Our starting design is a nanobody modelled against PurS, a subunit of phosphoribosylformylglycinamidine synthase from Methanocalculus.

Target sequence: MKFDLIITISLKEGMLNPEAGAIQRAIAHLGYTTDQVKTSDQFRITLDAEDKEKAEDIGRDICERLLANPVIHRYDIEVL

Starting nanobody: QVQLVESGGGLVQAGDSLTLSCAASGRTSSIEQMGWFRQHPGKEREFVASIGVTTGYTYYADSVKGRFTISRDDVKNMVYLQMNSLKPEDTAVYYCAAFKRTYNDPIAEDVAYWGQGTQVTVSS

Modelled complex:
Amino acid sequence: MKFDLIITISLKEGMLNPEAGAIQRAIAHLGYTTDQVKTSDQFRITLDAEDKEKAEDIGRDICERLLANPVIHRYDIEVL
Amino acid sequence: QVQLVESGGGLVQAGDSLTLSCAASGRTSSIEQMGWFRQHPGKEREFVASIGVTTGYTYYADSVKGRFTISRDDVKNMVYLQMNSLKPEDTAVYYCAAFKRTYNDPIAEDVAYWGQGTQVTVSS
Repeated sequence: MKFDLIITISLKEGMLNPEAGAIQRAIAHLGYTTDQVKTSDQFRITLDAEDKEKAEDIGRDICERLLANPVIHRYDIEVL
Repeated sequence: QVQLVESGGGLVQAGDSLTLSCAASGRTSSIEQMGWFRQHPGKEREFVASIGVTTGYTYYADSVKGRFTISRDDVKNMVYLQMNSLKPEDTAVYYCAAFKRTYNDPIAEDVAYWGQGTQVTVSS
């Protein structure tokens, strides 16, 4: 069966995010004060799997072995 | 609409065991992960444990690994937290939580639905 995986990769709480800091400063240059900027990467992956459970397992494996560094990242998986 | 109702909290001694239960009702088909957070007095809610609805995959905070076990009864839409070797620092209000996605490192901002909380007090 075909499944769409929506995978979102972001930094764990407490990790420095220089990109977000730079964006926050740029937003201030536009005239807007913000409390926080967070960033994430999102991947939409279409694949074949036996069932939803197997699709989620494949998604987790892709995150753990390729897309995320478990020391600094967190991720979430949605199976469509 | 999802409703989460916790039970099983109470006062225990250090070293004791306690089991928390959470019953989920309503439109639960959108729930992909369930779990527990806890809130110490004056602190923010912190993640304790979670279990995937589809895969049964479990995640634990480092502070509870080896002592706490999360489990789920799919038929009853029940989630359980078995808490062994309890310590005074485990004293908190424990909240059942439900998520619409599967997170490897859940935080309170990820939670779609919260329970009302149940007090666990561990005396030394």

Residues are numbered sequentially along each chain, without an antibody numbering scheme. Every structure and outcome here is computed, and none has been checked by experiment.

The nanobody's CDR3 runs along a target strand, with T102 and N104 pairing backbone to backbone with the target's I77 and Y75. On either side, binder R101 forms salt bridges with target D76 and E78, and binder D110 with target R74. CDR1 and CDR2 face a charged target helix bearing K52, E53, E56 and R60. Each candidate is built on the best design so far, the template.

In CDR2, T55 rests against target E53 and E56 and hydrogen-bonds to the latter. Is T55Q predicted to bind more tightly or more loosely than the template?

More loosely. Glutamine hydrogen-bonds to target D57 and the E53 backbone, but the bond to E56 goes, as does binder T102's packing against E56. The new bonds apparently do not repay those losses.

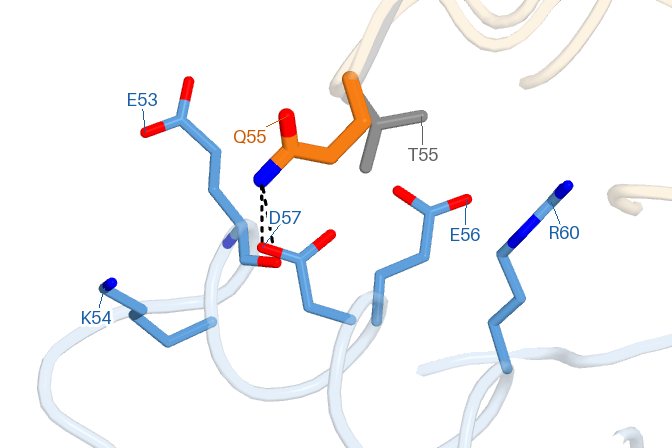
T55Q is shown near target E53, E56 and D57, with the old side chain gray, the new one orange and target residues blue. The close-ups each come from a single predicted structure, whose polar contacts are dashed; the text goes by what most predictions agree on, which may be fewer bonds.

Its neighbour T54 lies against target K52 and E53. What is your verdict on T54W: a help, a hindrance, or neither?

A predicted hindrance. Tryptophan touches the same residues, so the contacts offer no clear explanation. Its bulky ring may suit this charged surface poorly.

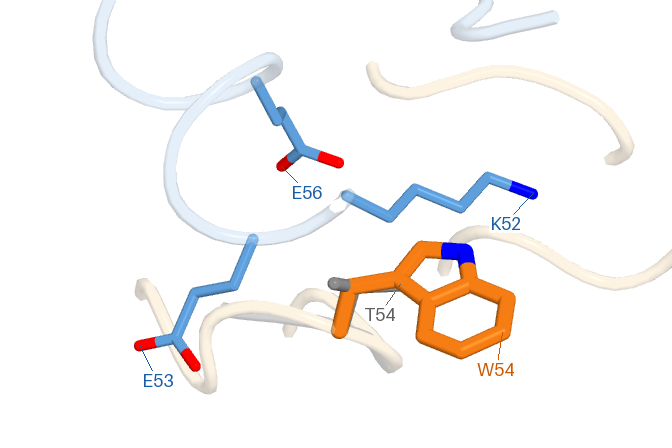
T54W is shown beside target K52, E53 and E56.

In CDR3, D105 hydrogen-bonds through its backbone to target R74. True or false: D105H is expected to bind better than the template.

False, they roughly tie, and the template stays. Histidine adds packing against target K12 and R74 to no evident benefit. It keeps the backbone bond, which probably needs no particular side chain.

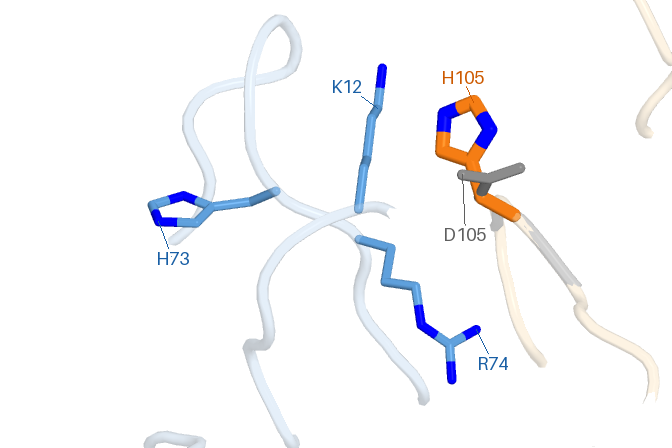
D105H is shown with target K12, H73 and R74.

Return to binder T55 and its hydrogen bond to target E56. With so many acidic residues nearby, does T55K give a tighter or a looser binder?

Looser, by prediction. Lysine forms a salt bridge with target D57 but leaves E53 and E56, and binder T102 again loses its packing on E56. Both longer side chains disturb the same spot, suggesting that short threonine fits it better.

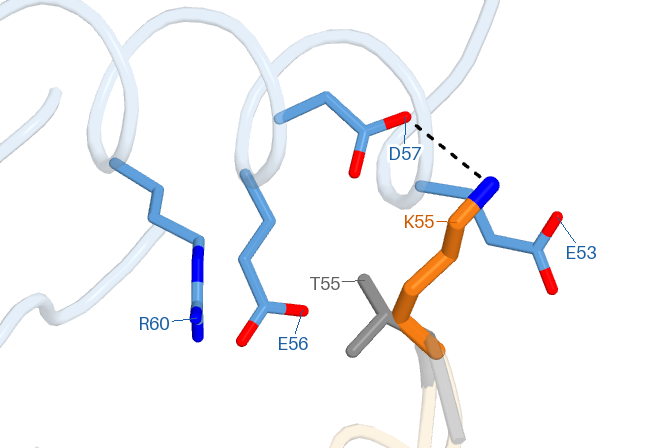
T55K is shown among target E53, E56, D57 and R60.

Besides pairing with target Y75, N104 in CDR3 leans on that residue and makes a further hydrogen bond to its backbone. Does N104S help, hinder, or do neither?

It helps predicted binding, and this candidate becomes the template. Serine makes the same contacts, so they do not explain the gain. Perhaps a smaller polar group supplies the bond with less strain.

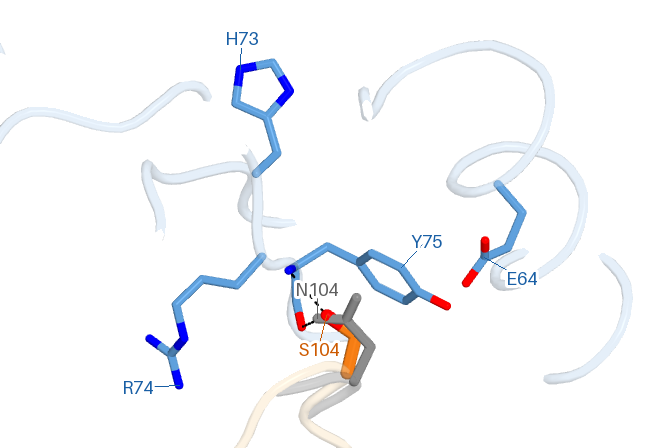
N104S is shown near target H73, R74 and Y75.

Binder D105 has its backbone bond to target R74, while binder I107 rests on target E13 and R74. True or false: D105S/I107T should outperform the template.

False, it is predicted to underperform. The backbone bond survives, but threonine only grazes E13 and R74, and binder R101 stops packing against target D76. Lost packing may be the cost, though we cannot assign it to either substitution.

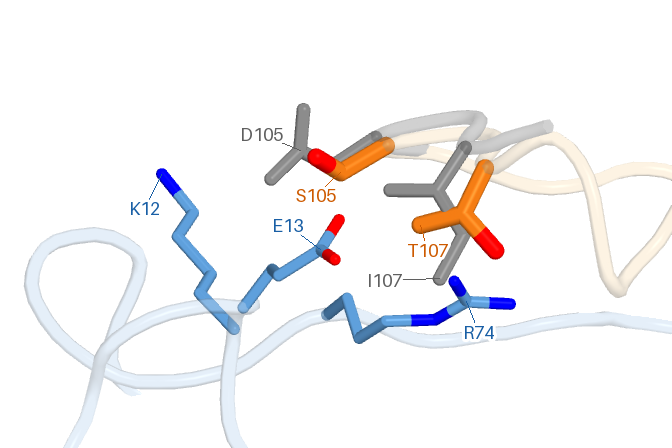
D105S/I107T is shown with target K12, E13 and R74.

T54 in CDR2 touches target K52 and E53, and Y103 in CDR3 lies against target D76. Is T54L/Y103I a tighter or a looser binder?

Tighter in the prediction, and both substitutions enter the template. Leucine keeps contact with K52, and isoleucine with D76. Elsewhere, binder Y57 gains a hydrogen bond to target E64, and binder Y59 bonds to and packs against target Y75. The binder gives up T55's bond to E56, R101's salt bridge to E78 and I107's packing on R74. The gain may reflect a resettling of the whole interface, and neither substitution can claim it alone.

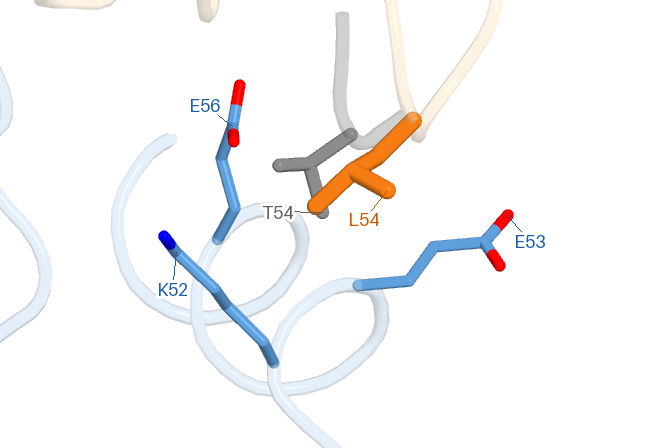
T54L is shown beside target K52, E53 and E56.

Binder I107 now rests only on target E13. How would you judge I107T by itself: help, hindrance, or neither?

Neither, as modelled, so isoleucine stays. Threonine also reaches E13, which suggests that this contact does not require a strongly hydrophobic side chain.

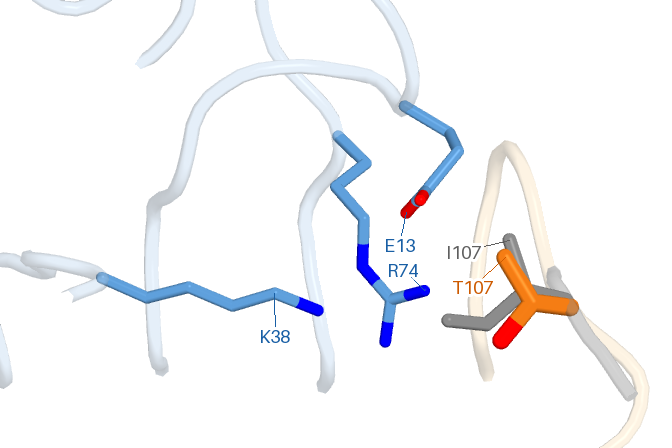
I107T is shown with target E13, K38 and R74.

E32 in CDR1 forms a salt bridge with target K52 but sits near the like-charged target E56. Binder D105 now touches target K12 as well as bonding to R74. True or false: E32Y/D105R would beat the template.

False, predicted binding is about level, and neither substitution is kept. Tyrosine hydrogen-bonds to K52 and touches target V79. Arginine bonds to the backbone of target P70 and H73 but brings positive charge near K12. Gains and penalties may cancel, or both positions may matter little.

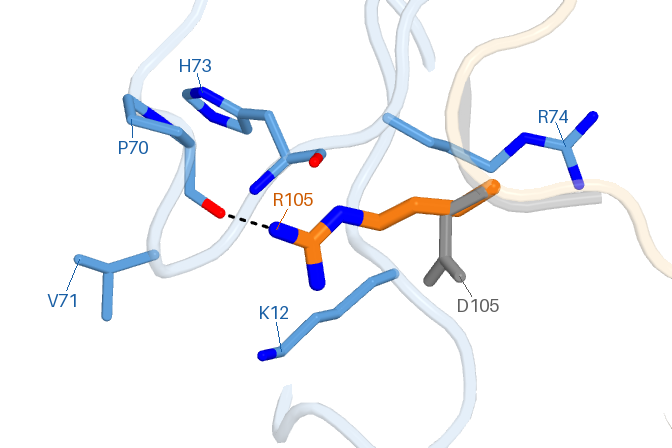
D105R is shown among target K12, P70, H73 and R74.

Take binder D105 alone, with those same contacts to target K12 and R74. Does D105S tighten or loosen binding?

Neither; computed affinity is close to the template's, and serine preserves both contacts. D105S and I107T are thus each tolerated here, although together they hurt an earlier template. Either the combination or the changed surroundings could account for that.

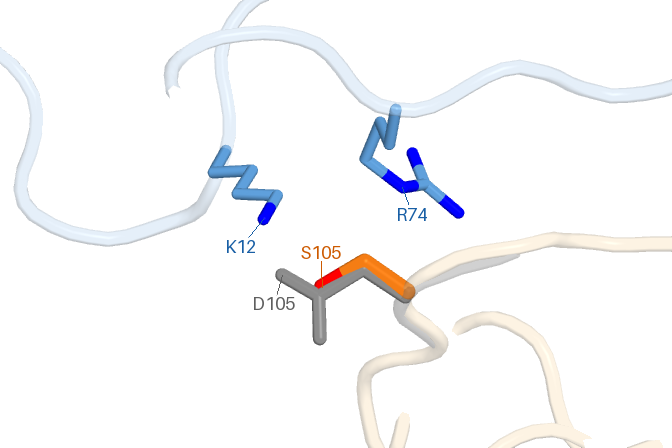
D105S is shown beside target K12 and R74.

Further along CDR3, D110 makes its salt bridge with target R74. What is your verdict on D110L?

A large hindrance to predicted binding. The nanobody can no longer be placed reliably on the target, so we cannot read new contacts. Leucine has no charge to offer R74, and the missing salt bridge is the likely cause.

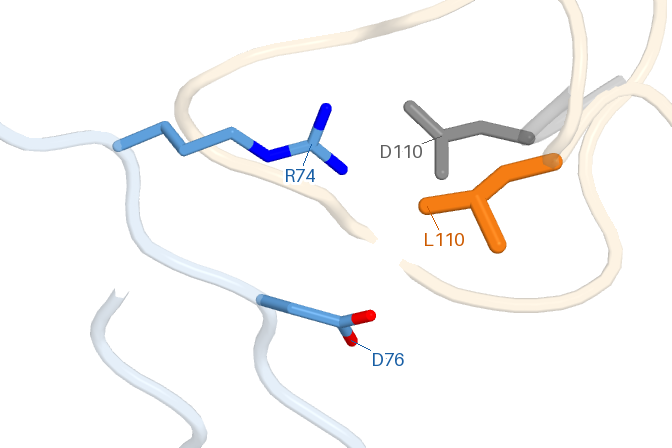
D110L is laid onto the template's pose, near target R74 and D76.

R101 in CDR3 lies against target D76 and E78, with a salt bridge to D76. True or false: R101H would outperform the template.

True, it is predicted to bind better and becomes the template. Histidine keeps both packing contacts and hydrogen-bonds to D76 in place of the salt bridge. A compact ring may cost less to hold still than a long, flexible arginine.

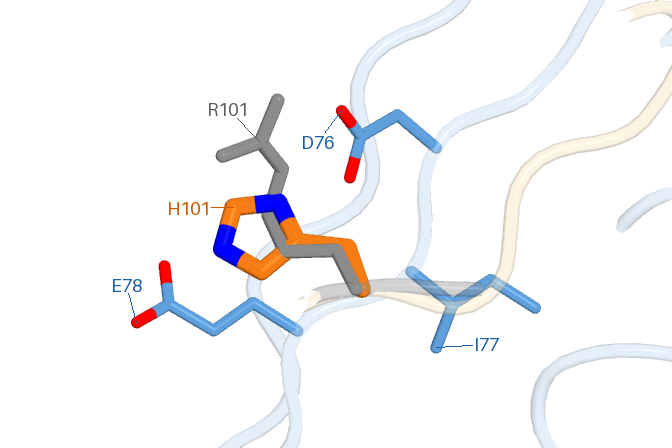
R101H is shown with target D76, I77 and E78.

Binder I107 still leans on target E13. Would you expect I107E to bind more tightly or more loosely?

Neither; modelled affinity hardly moves, and the template stands. Glutamate puts a negative charge near E13, but water may screen the repulsion, or the side chain may have room to turn away.

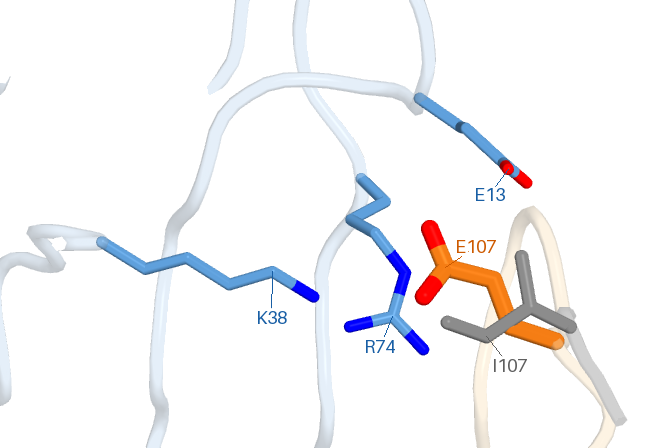
I107E is shown near target E13, K38 and R74.

P106 in CDR3 only brushes target R74. Is P106E a help, a hindrance, or neither?

A severe hindrance in the prediction. Glutamate also scarcely reaches R74, so direct contacts do not explain the drop. Proline restricts the backbone and may hold the loop in the shape its neighbours need.

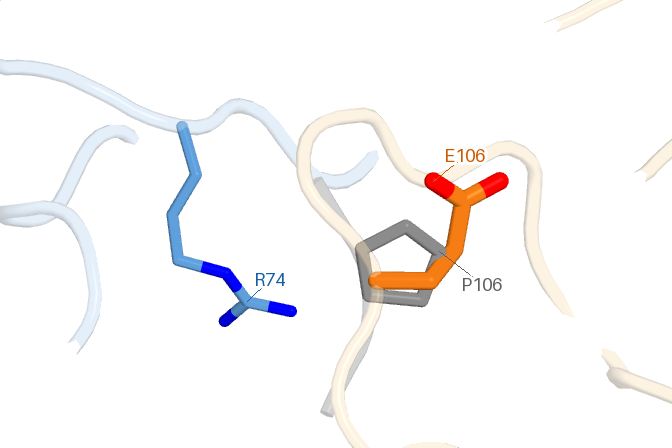
P106E is shown beside target R74.

Consider again the salt bridge from binder D110 to target R74. True or false: D110I would improve on the template.

False, it is predicted to bind far worse, with no trustworthy placement on the target. Isoleucine and leucine differ in branching yet fare alike, strengthening the inference that aspartate's charged group matters.

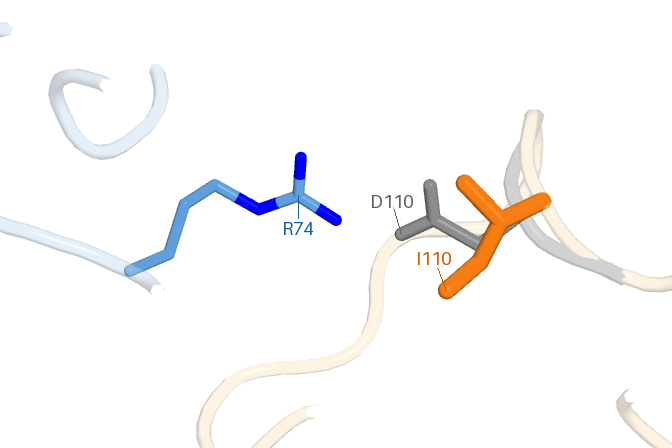
D110I is laid onto the template's pose, beside target R74.

Binder E32 is attracted by target K52 and repelled by target E56. Does reversing its charge with E32K give a tighter or a looser binder?

Neither; predicted affinity is about the same, and glutamate stays. Lysine loses the salt bridge and meets a like charge in K52, but relief from the E56 repulsion may compensate.

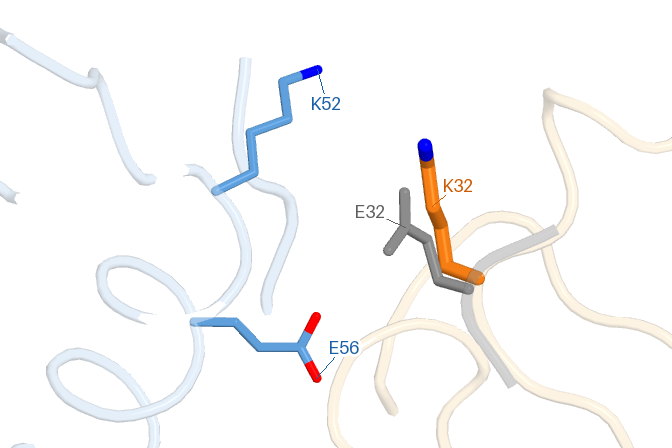
E32K is shown with target K52 and E56.

E32Y on its own puts a neutral ring where the binder's glutamate pairs with target K52. Does that help, hinder, or do neither?

Neither, as computed, so the template is unchanged. Tyrosine replaces the salt bridge with a hydrogen bond to K52. Since acidic, basic and aromatic residues fare alike, this position probably contributes little overall.

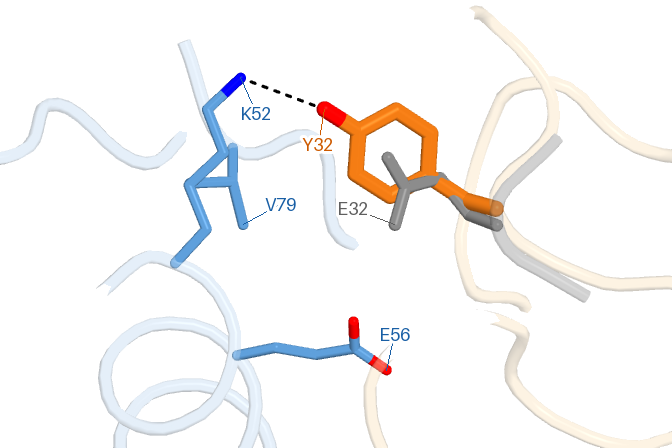
E32Y is shown near target K52, E56 and V79.

Binder T102 and S104 pair with the target strand, and also hydrogen-bond to target E56 and the Y75 backbone, respectively. True or false: T102I/S104I would outperform the template.

False, it is predicted to underperform. The backbone pairing holds, but both additional bonds disappear, and binder Y59 loses its hold on target Y75. Removing the hydroxyl groups is a plausible cause, though we cannot separate the two substitutions.

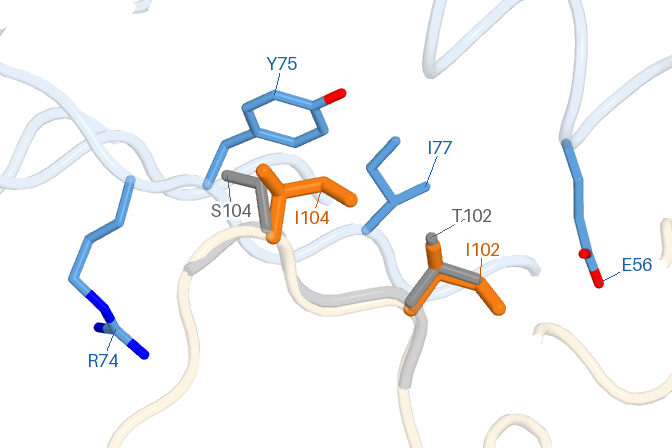
T102I/S104I is shown with target E56, R74, Y75 and I77.

The best design overall carries T54L/R101H/Y103I/N104S. It is predicted to bind far better than the starting nanobody, and its interface is modelled with confidence.

Final sequence: QVQLVESGGGLVQAGDSLTLSCAASGRTSSIEQMGWFRQHPGKEREFVASIGVLTGYTYYADSVKGRFTISRDDVKNMVYLQMNSLKPEDTAVYYCAAFKHTISDPIAEDVAYWGQGTQVTVSS

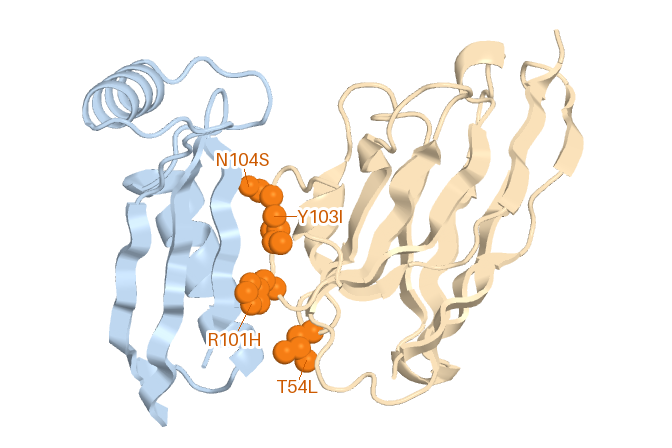
The final complex is shown with the target pale blue, the binder pale orange and the side chains that differ from the start as orange spheres.

So what does this target want from a binder? The predictions favor a CDR3 that pairs with the backbone of target Y75 and I77, with small hydroxyl-bearing residues at binder positions 102 and 104. They favor histidine at 101 against target D76, aspartate at 110 for target R74, and proline at 106, probably for loop shape. In CDR2 they favor threonine at 55 against target E56, while the binder's tyrosines at 57 and 59, never varied, meet target R60, E64 and Y75. Leucine at 54 and isoleucine at 103 are supported only as a pair.

Binder positions 32, 105 and 107 accept varied single substitutions without a predicted gain. The predictions argue against tryptophan at 54, long polar side chains at 55 and isoleucines at both 102 and 104, and most strongly against a hydrophobic residue at 110 or glutamate in place of P106.